# Substitutions in a minibinder against RecX

The target is the regulatory protein RecX from Algiphilus sp.

Target sequence: MRKPQASRAKRREPLSAKARAVELLTRREHGARELKRKLIAKGLEAEAAEAAVDELAAEGWQSDLRYAQAITRSRARQGYGPRRIAYELVQAGVDAATADEAMRLEDCDWHAIAQDWVQRKQTAPPEDPAAVARLRRKLHGRGFDERIVRSVIAGDDDPSD

Starting minibinder: MSKLKKLLEEIMEELAKSFPDDPEFRKLYKEFMEALKKGDIKKAIRVLRKLVKAYDRRLRRRR

Computed backbone of the complex, before any changes:
Amino acid sequence: MRKPQASRAKRREPLSAKARAVELLTRREHGARELKRKLIAKGLEAEAAEAAVDELAAEGWQSDLRYAQAITRSRARQGYGPRRIAYELVQAGVDAATADEAMRLEDCDWHAIAQDWVQRKQTAPPEDPAAVARLRRKLHGRGFDERIVRSVIAGDDDPSD
Amino acid sequence: MSKLKKLLEEIMEELAKSFPDDPEFRKLYKEFMEALKKGDIKKAIRVLRKLVKAYDRRLRRRR
């Protein structure tokens, strides 16, 4: 069954989709899923948004890897650890391998990041066992692995690999 | 730079053709082409953003 011409003409306005996508990408990196969603939210047909993003990704203007690197830098500055960042990236539609590669390329000092976050939240190291337990839970909630959490709680300067 | 210039030119040409008799569109297209001719990519991007906004305003009023 062929669809009405008006319906097809409406779906064939990718001009606005590609132009809008490029304008967004000149501001910052976007994941493919985020970019498609923004275009649809602006009233563009889903097929036109998908085609525009796919074309820009094939040409290298859109990159999930560069997006993941940008998110990693931003969240690390906010005191988040690698598990929380990976989760956010996967939820945003970045595959796990790309998220892992992005975090590896950024080579963040997760111990220093966790330590800085604790120092901003504490006027003095906690000695009470219940307070220590709460801090451990907070650090895990921010996405730091057990090795880093243990090292920061113990006060080590820089736990080696 | 030539790949970015070509991409911007293609997009700008498509947008400008959407309202070919519109004075604002003709003015912005001219400004865009002048910026590209001088190699001023930052200005070309700013003009593109203005045209996208103008395009959106026209779509809302006409549709």

All structures and binding effects here are computed, not measured, so any of them may be mistaken.

## I45K

I45K is predicted to improve binding greatly. The starting design has no reliable placement on RecX, but this variant does, with K45 in the binder's third helix resting against target T26. Lysine's long, unbranched chain may fit here better than isoleucine, which is bulky near the backbone. This becomes the working design.

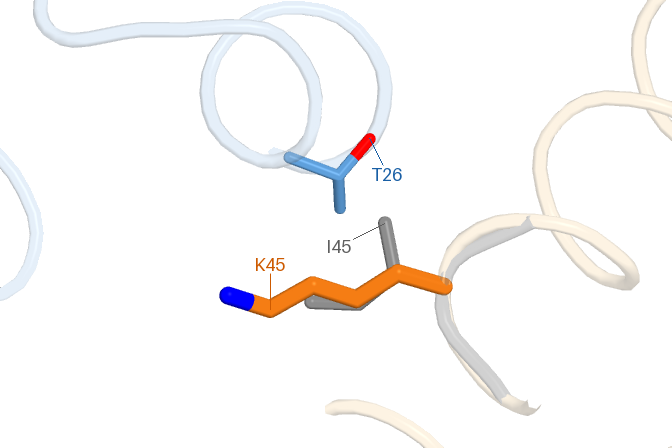
I45K beside target T26, with the old binder laid onto the new pose; the old side chain is gray, the new one orange and the target blue. Each close-up shows one of several predicted models, with close polar atoms joined by dashes; some don't hold up in repeat predictions, and the text doesn't count them.

## E14Y

With E14Y, the modelled interaction gets much weaker. In the binder's first helix, E14 touches target L15 and hydrogen-bonds to the side chain and backbone of target S16. A bulky tyrosine probably cannot reproduce the carboxylate's grip on this loop, and the variant finds no convincing pose.

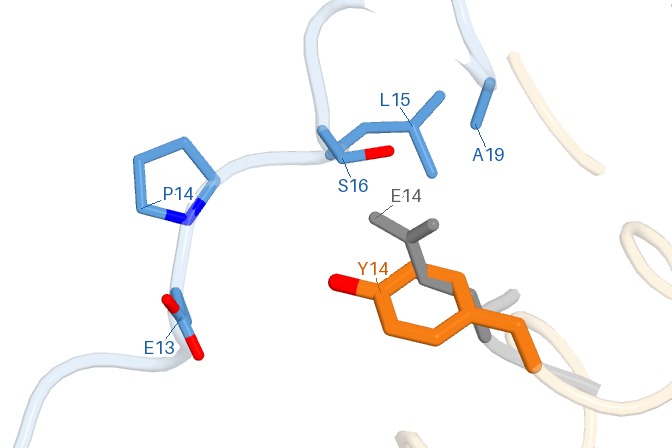
E14Y with target E13, P14, L15, S16 and A19.

## L7T, S18K and R62N

Together, L7T, S18K and R62N are predicted to improve binding. Binder L7 lies against target V22 and W61; threonine keeps the W61 contact and adds hydrogen bonds to it and to target E59. Binder S18 has a backbone hydrogen bond to target R12, whereas lysine reaches along target E13 and bonds to the backbone of P14. In the binder's tail, R62N removes a positive charge near target R12.

The pose also shifts: binder L8 and K45 meet target W61, while binder K3, E14 and F19 lose packing contacts. No single substitution can take the credit, and all three enter the working design.

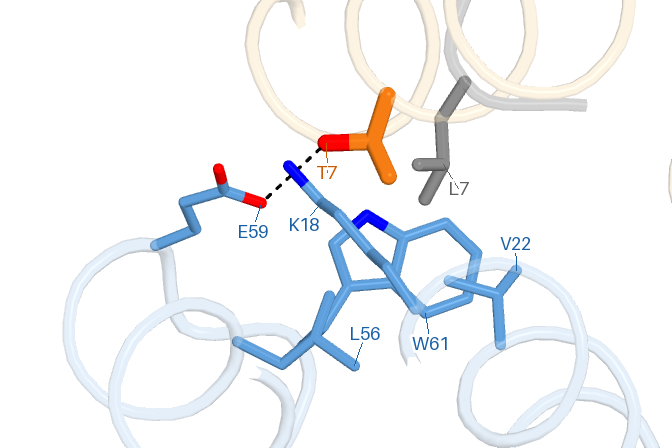
L7T with target K18, V22, L56, E59 and W61.

## L4A, L8V and E10R

The combination of L4A, L8V and E10R sharply weakens the modelled interaction, leaving no dependable pose. Both binder leucines sit against target W61, and smaller side chains would cover less of its ring. Binder E10 forms a salt bridge with target K18, which arginine would turn into a repulsion. Any of these could contribute.

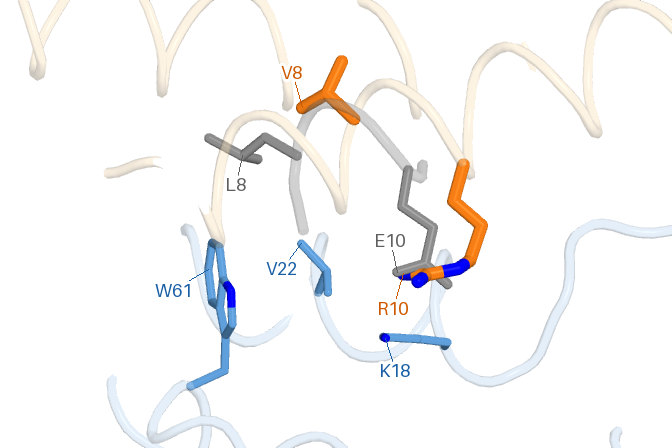
E10R and L8V laid onto the earlier pose, with target K18, V22 and W61.

## L4K

L4K is predicted to impair binding severely. The binder no longer settles in a clear position, which suggests that a charged lysine is a poor replacement for leucine's hydrophobic contact with target W61.

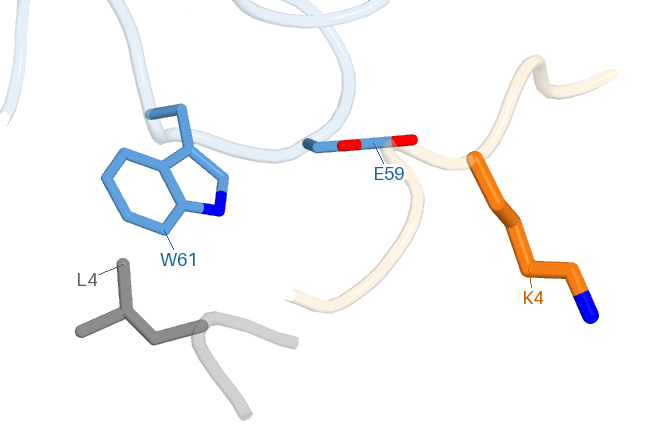
L4K laid onto the earlier pose, with target E59 and W61.

## K42E, L59I and N62R

K42E, L59I and N62R leave predicted binding about the same. Binder positions 42 and 62 have no lasting target contact before or after, and isoleucine gives up only L59's glancing touch on target E13 and R20. That likely explains the tolerance. The working design is unchanged.

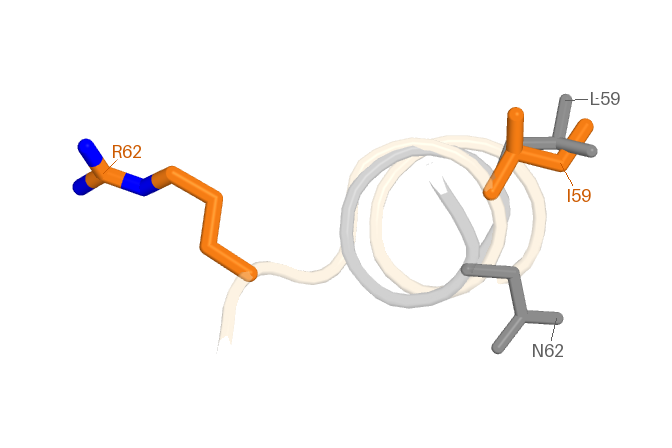
N62R and L59I, with the old binder laid onto the new pose and no target residue close enough to draw.

## L4Y, L15H and R49M

The modelled interaction becomes far weaker with L4Y, L15H and R49M, and no reliable pose remains. Binder L4 contacts target W61, and binder L15 meets the target's own L15; both replacements add polarity to hydrophobic contacts. Binder R49 stretches over target E23, T26 and R27, hydrogen-bonding to T26's side chain and backbone. Methionine would relieve the like-charge pairing with R27 but cannot donate those bonds. The three effects cannot be separated.

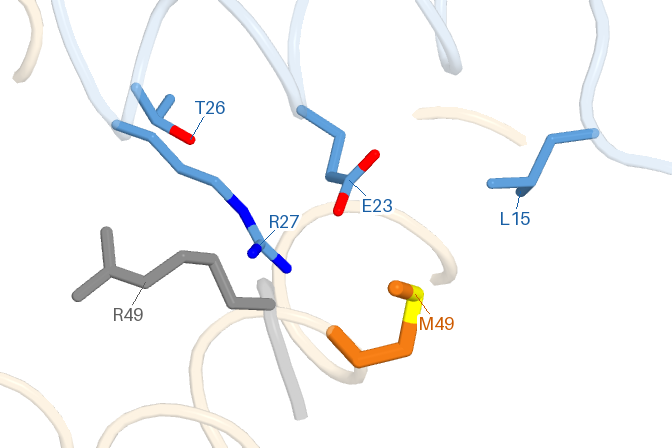
R49M with target L15, E23, T26 and R27.

## L4F

Predicted binding hardly changes with L4F. Phenylalanine keeps leucine's contact with target W61 and also reaches target G60. The site apparently accepts either hydrophobic shape without rewarding the extra reach, so the working design keeps leucine.

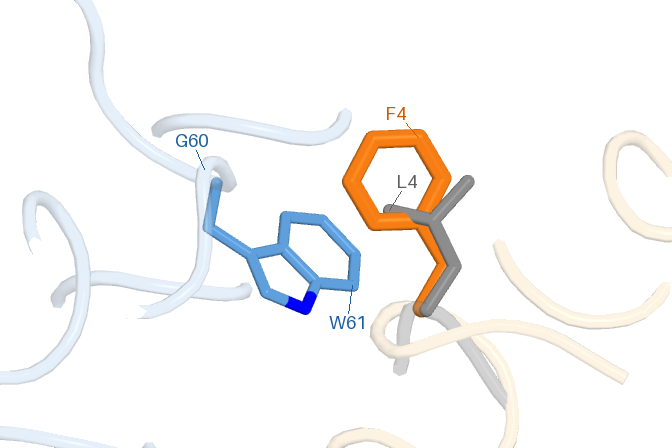
L4F with target G60 and W61.

## L4N

L4N makes the modelled interaction much weaker. Asparagine still touches target W61 and even hydrogen-bonds to it, while binder K18 loses its contact with target E13. Taken with the lysine and phenylalanine variants, this suggests that position 4 needs hydrophobic surface, and that a hydrogen bond does not compensate for losing it.

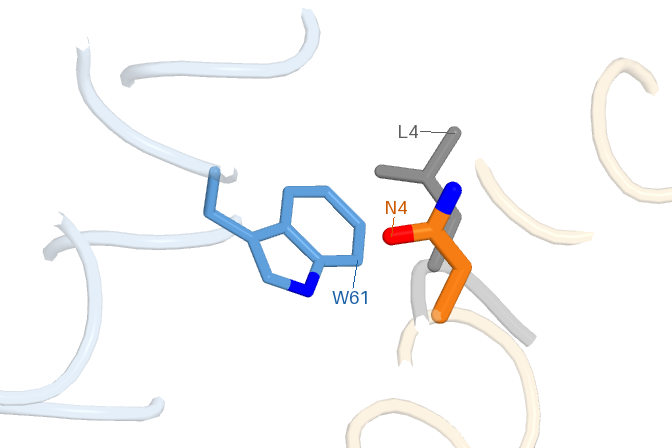
L4N with target W61.

## R58W

R58W is predicted to improve binding. Near the end of the binder's third helix, R58 has no consistent target contact, but tryptophan lies against target R12. A broad aromatic ring suits arginine's flat, positive end, and removing a positive charge nearby may also help. Binder N62 now meets target R12 too, although binder L15 loses its contact with target L15. W58 joins the working design.

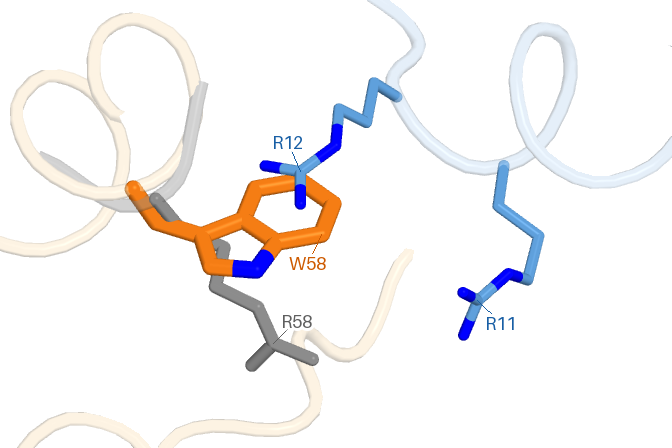
R58W with target R11 and R12.

## E10P

With E10P, the modelled interaction gets weaker. Proline only grazes target K18, where glutamate makes a salt bridge, and it may also distort the binder's first helix. These costs seem to outweigh removing a negative charge near target E59.

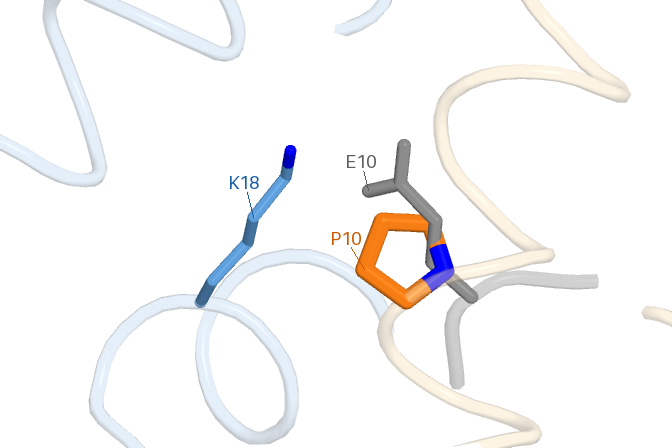
E10P with target K18.

## E14R

E14R is predicted to impair binding heavily, with no convincing pose left. Binder E14 rests against target S16 and hydrogen-bonds to its side chain and backbone. Arginine is longer and donates hydrogen bonds where glutamate accepts them. As with tyrosine, the loss of the carboxylate is a likely cause.

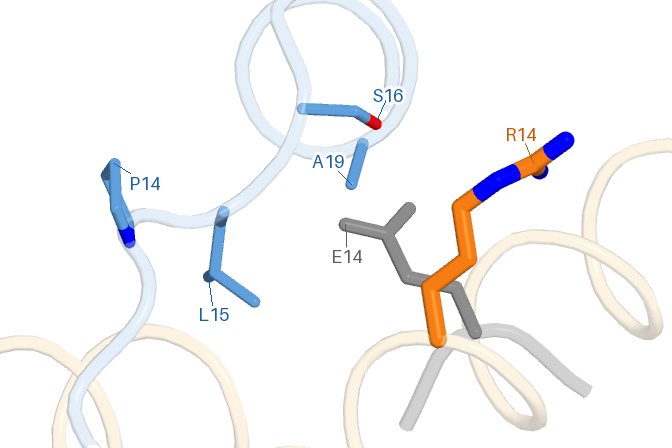
E14R laid onto the earlier pose, with target P14, L15, S16 and A19.

## K45M

K45M has little effect on predicted binding. Methionine lies against target T26 and W61, just as lysine does. This suggests that a long, flexible chain matters more here than a positive charge. The working design keeps lysine.

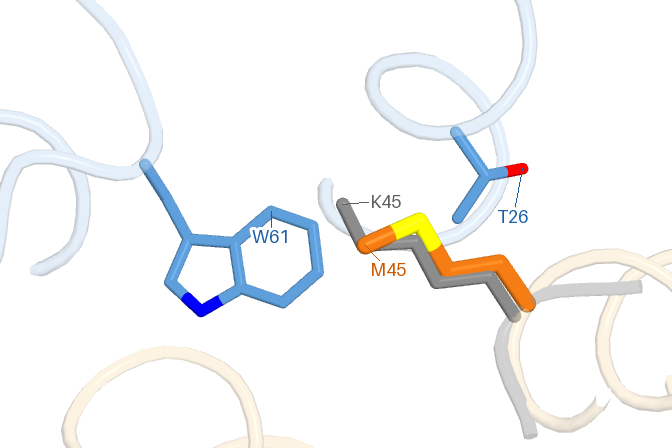
K45M with target T26 and W61.

## L4M, K18S and L59Q

L4M, K18S and L59Q together weaken the modelled interaction. Methionine preserves the contact with target W61. Serine at binder position 18 gives up lysine's contacts with target E13 and P14 and merely brushes target R12. Binder L59, which now lies against R12, trades that packing for glutamine's hydrogen bond to the R12 backbone.

Binder N62 also loses R12, while binder E14 and L15 regain target L15. A looser hold on the target's R12 to P14 stretch is a plausible explanation, though no substitution is isolated.

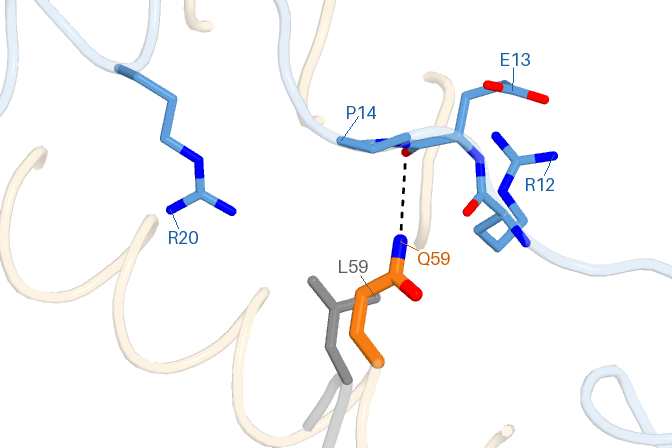
L59Q with target R12, E13, P14 and R20.

## E10D, K18I and L59N

Predicted binding is impaired by E10D, K18I and L59N. The shorter aspartate loses the salt bridge to target K18. Isoleucine at binder position 18 exchanges contacts with target E13 and P14 for one with target L15, which binder L15 also regains. Asparagine at position 59 makes only faint contact with target R12. The added packing seems not to cover the combined losses, so the working design stays as it is.

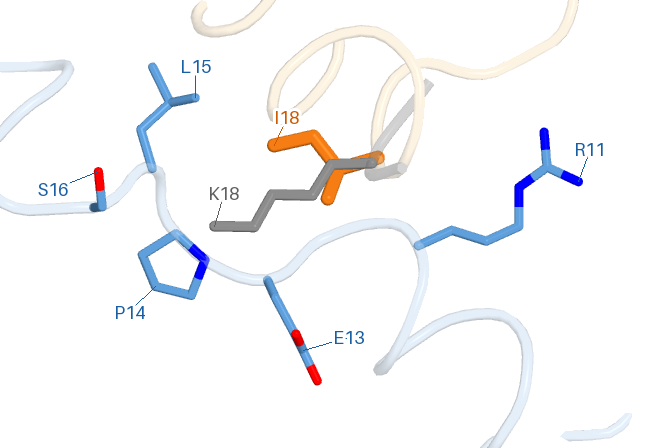
K18I with target R11, E13, P14, L15 and S16.

## L4K, R26Q and L48Y

With L4K, R26Q and L48Y, the modelled interaction is far weaker and has no reliable pose. R26, in the binder's second helix, has no regular target contact, and binder L48 only skims target V22 and E23. L4K, facing target W61, caused a similar collapse alone and could account for this one, so little can be said about the other two.

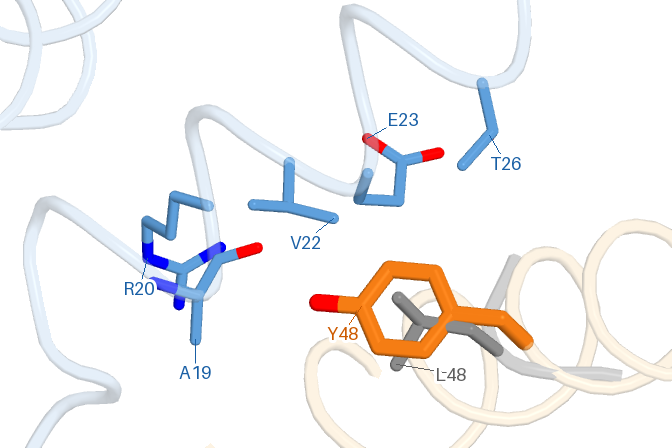
L48Y laid onto the earlier pose, with target A19, R20, V22, E23 and T26.

## What the predictions favor

The best design carries L7T, S18K, I45K, R58W and R62N. It has a confidently modelled interface and is predicted to bind far better than the start.

Final sequence: MSKLKKTLEEIMEELAKKFPDDPEFRKLYKEFMEALKKGDIKKAKRVLRKLVKAYDRWLRRNR

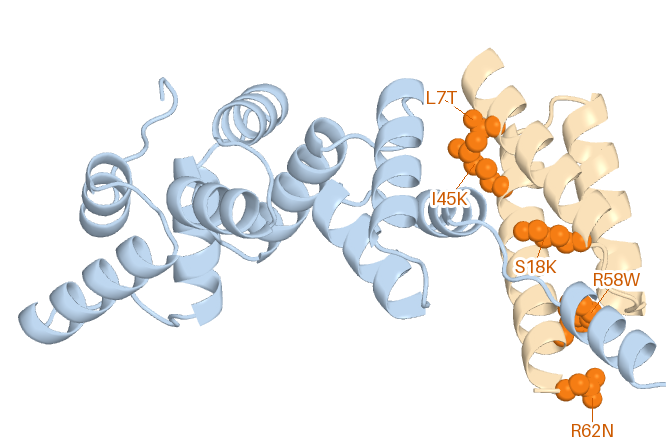
The final complex, with the target pale blue, the binder pale orange and side chains that differ from the start as orange spheres.

The binder's first and third helices carry the interface. Around target W61, the predictions favor leucine or phenylalanine at binder position 4 and a long, unbranched lysine or methionine at 45, which also meets target T26. Binder L8 and the hydrogen-bonding T7 complete this patch, though neither was varied alone.

Toward the target's N-terminal loop, they favor glutamate at binder position 14 for target S16 and tryptophan at 58 for target R12. Glutamate at 10 supplies the salt bridge to target K18. Binder K18, R49 and L59 look worth keeping, on evidence from combined substitutions only. Binder I11, V52 and Y55 add packing, and D56 pairs with target R20, but these were never varied.

The predictions argue against lysine or asparagine at binder position 4, proline at 10, isoleucine at 45, and tyrosine or arginine in place of the carboxylate at 14.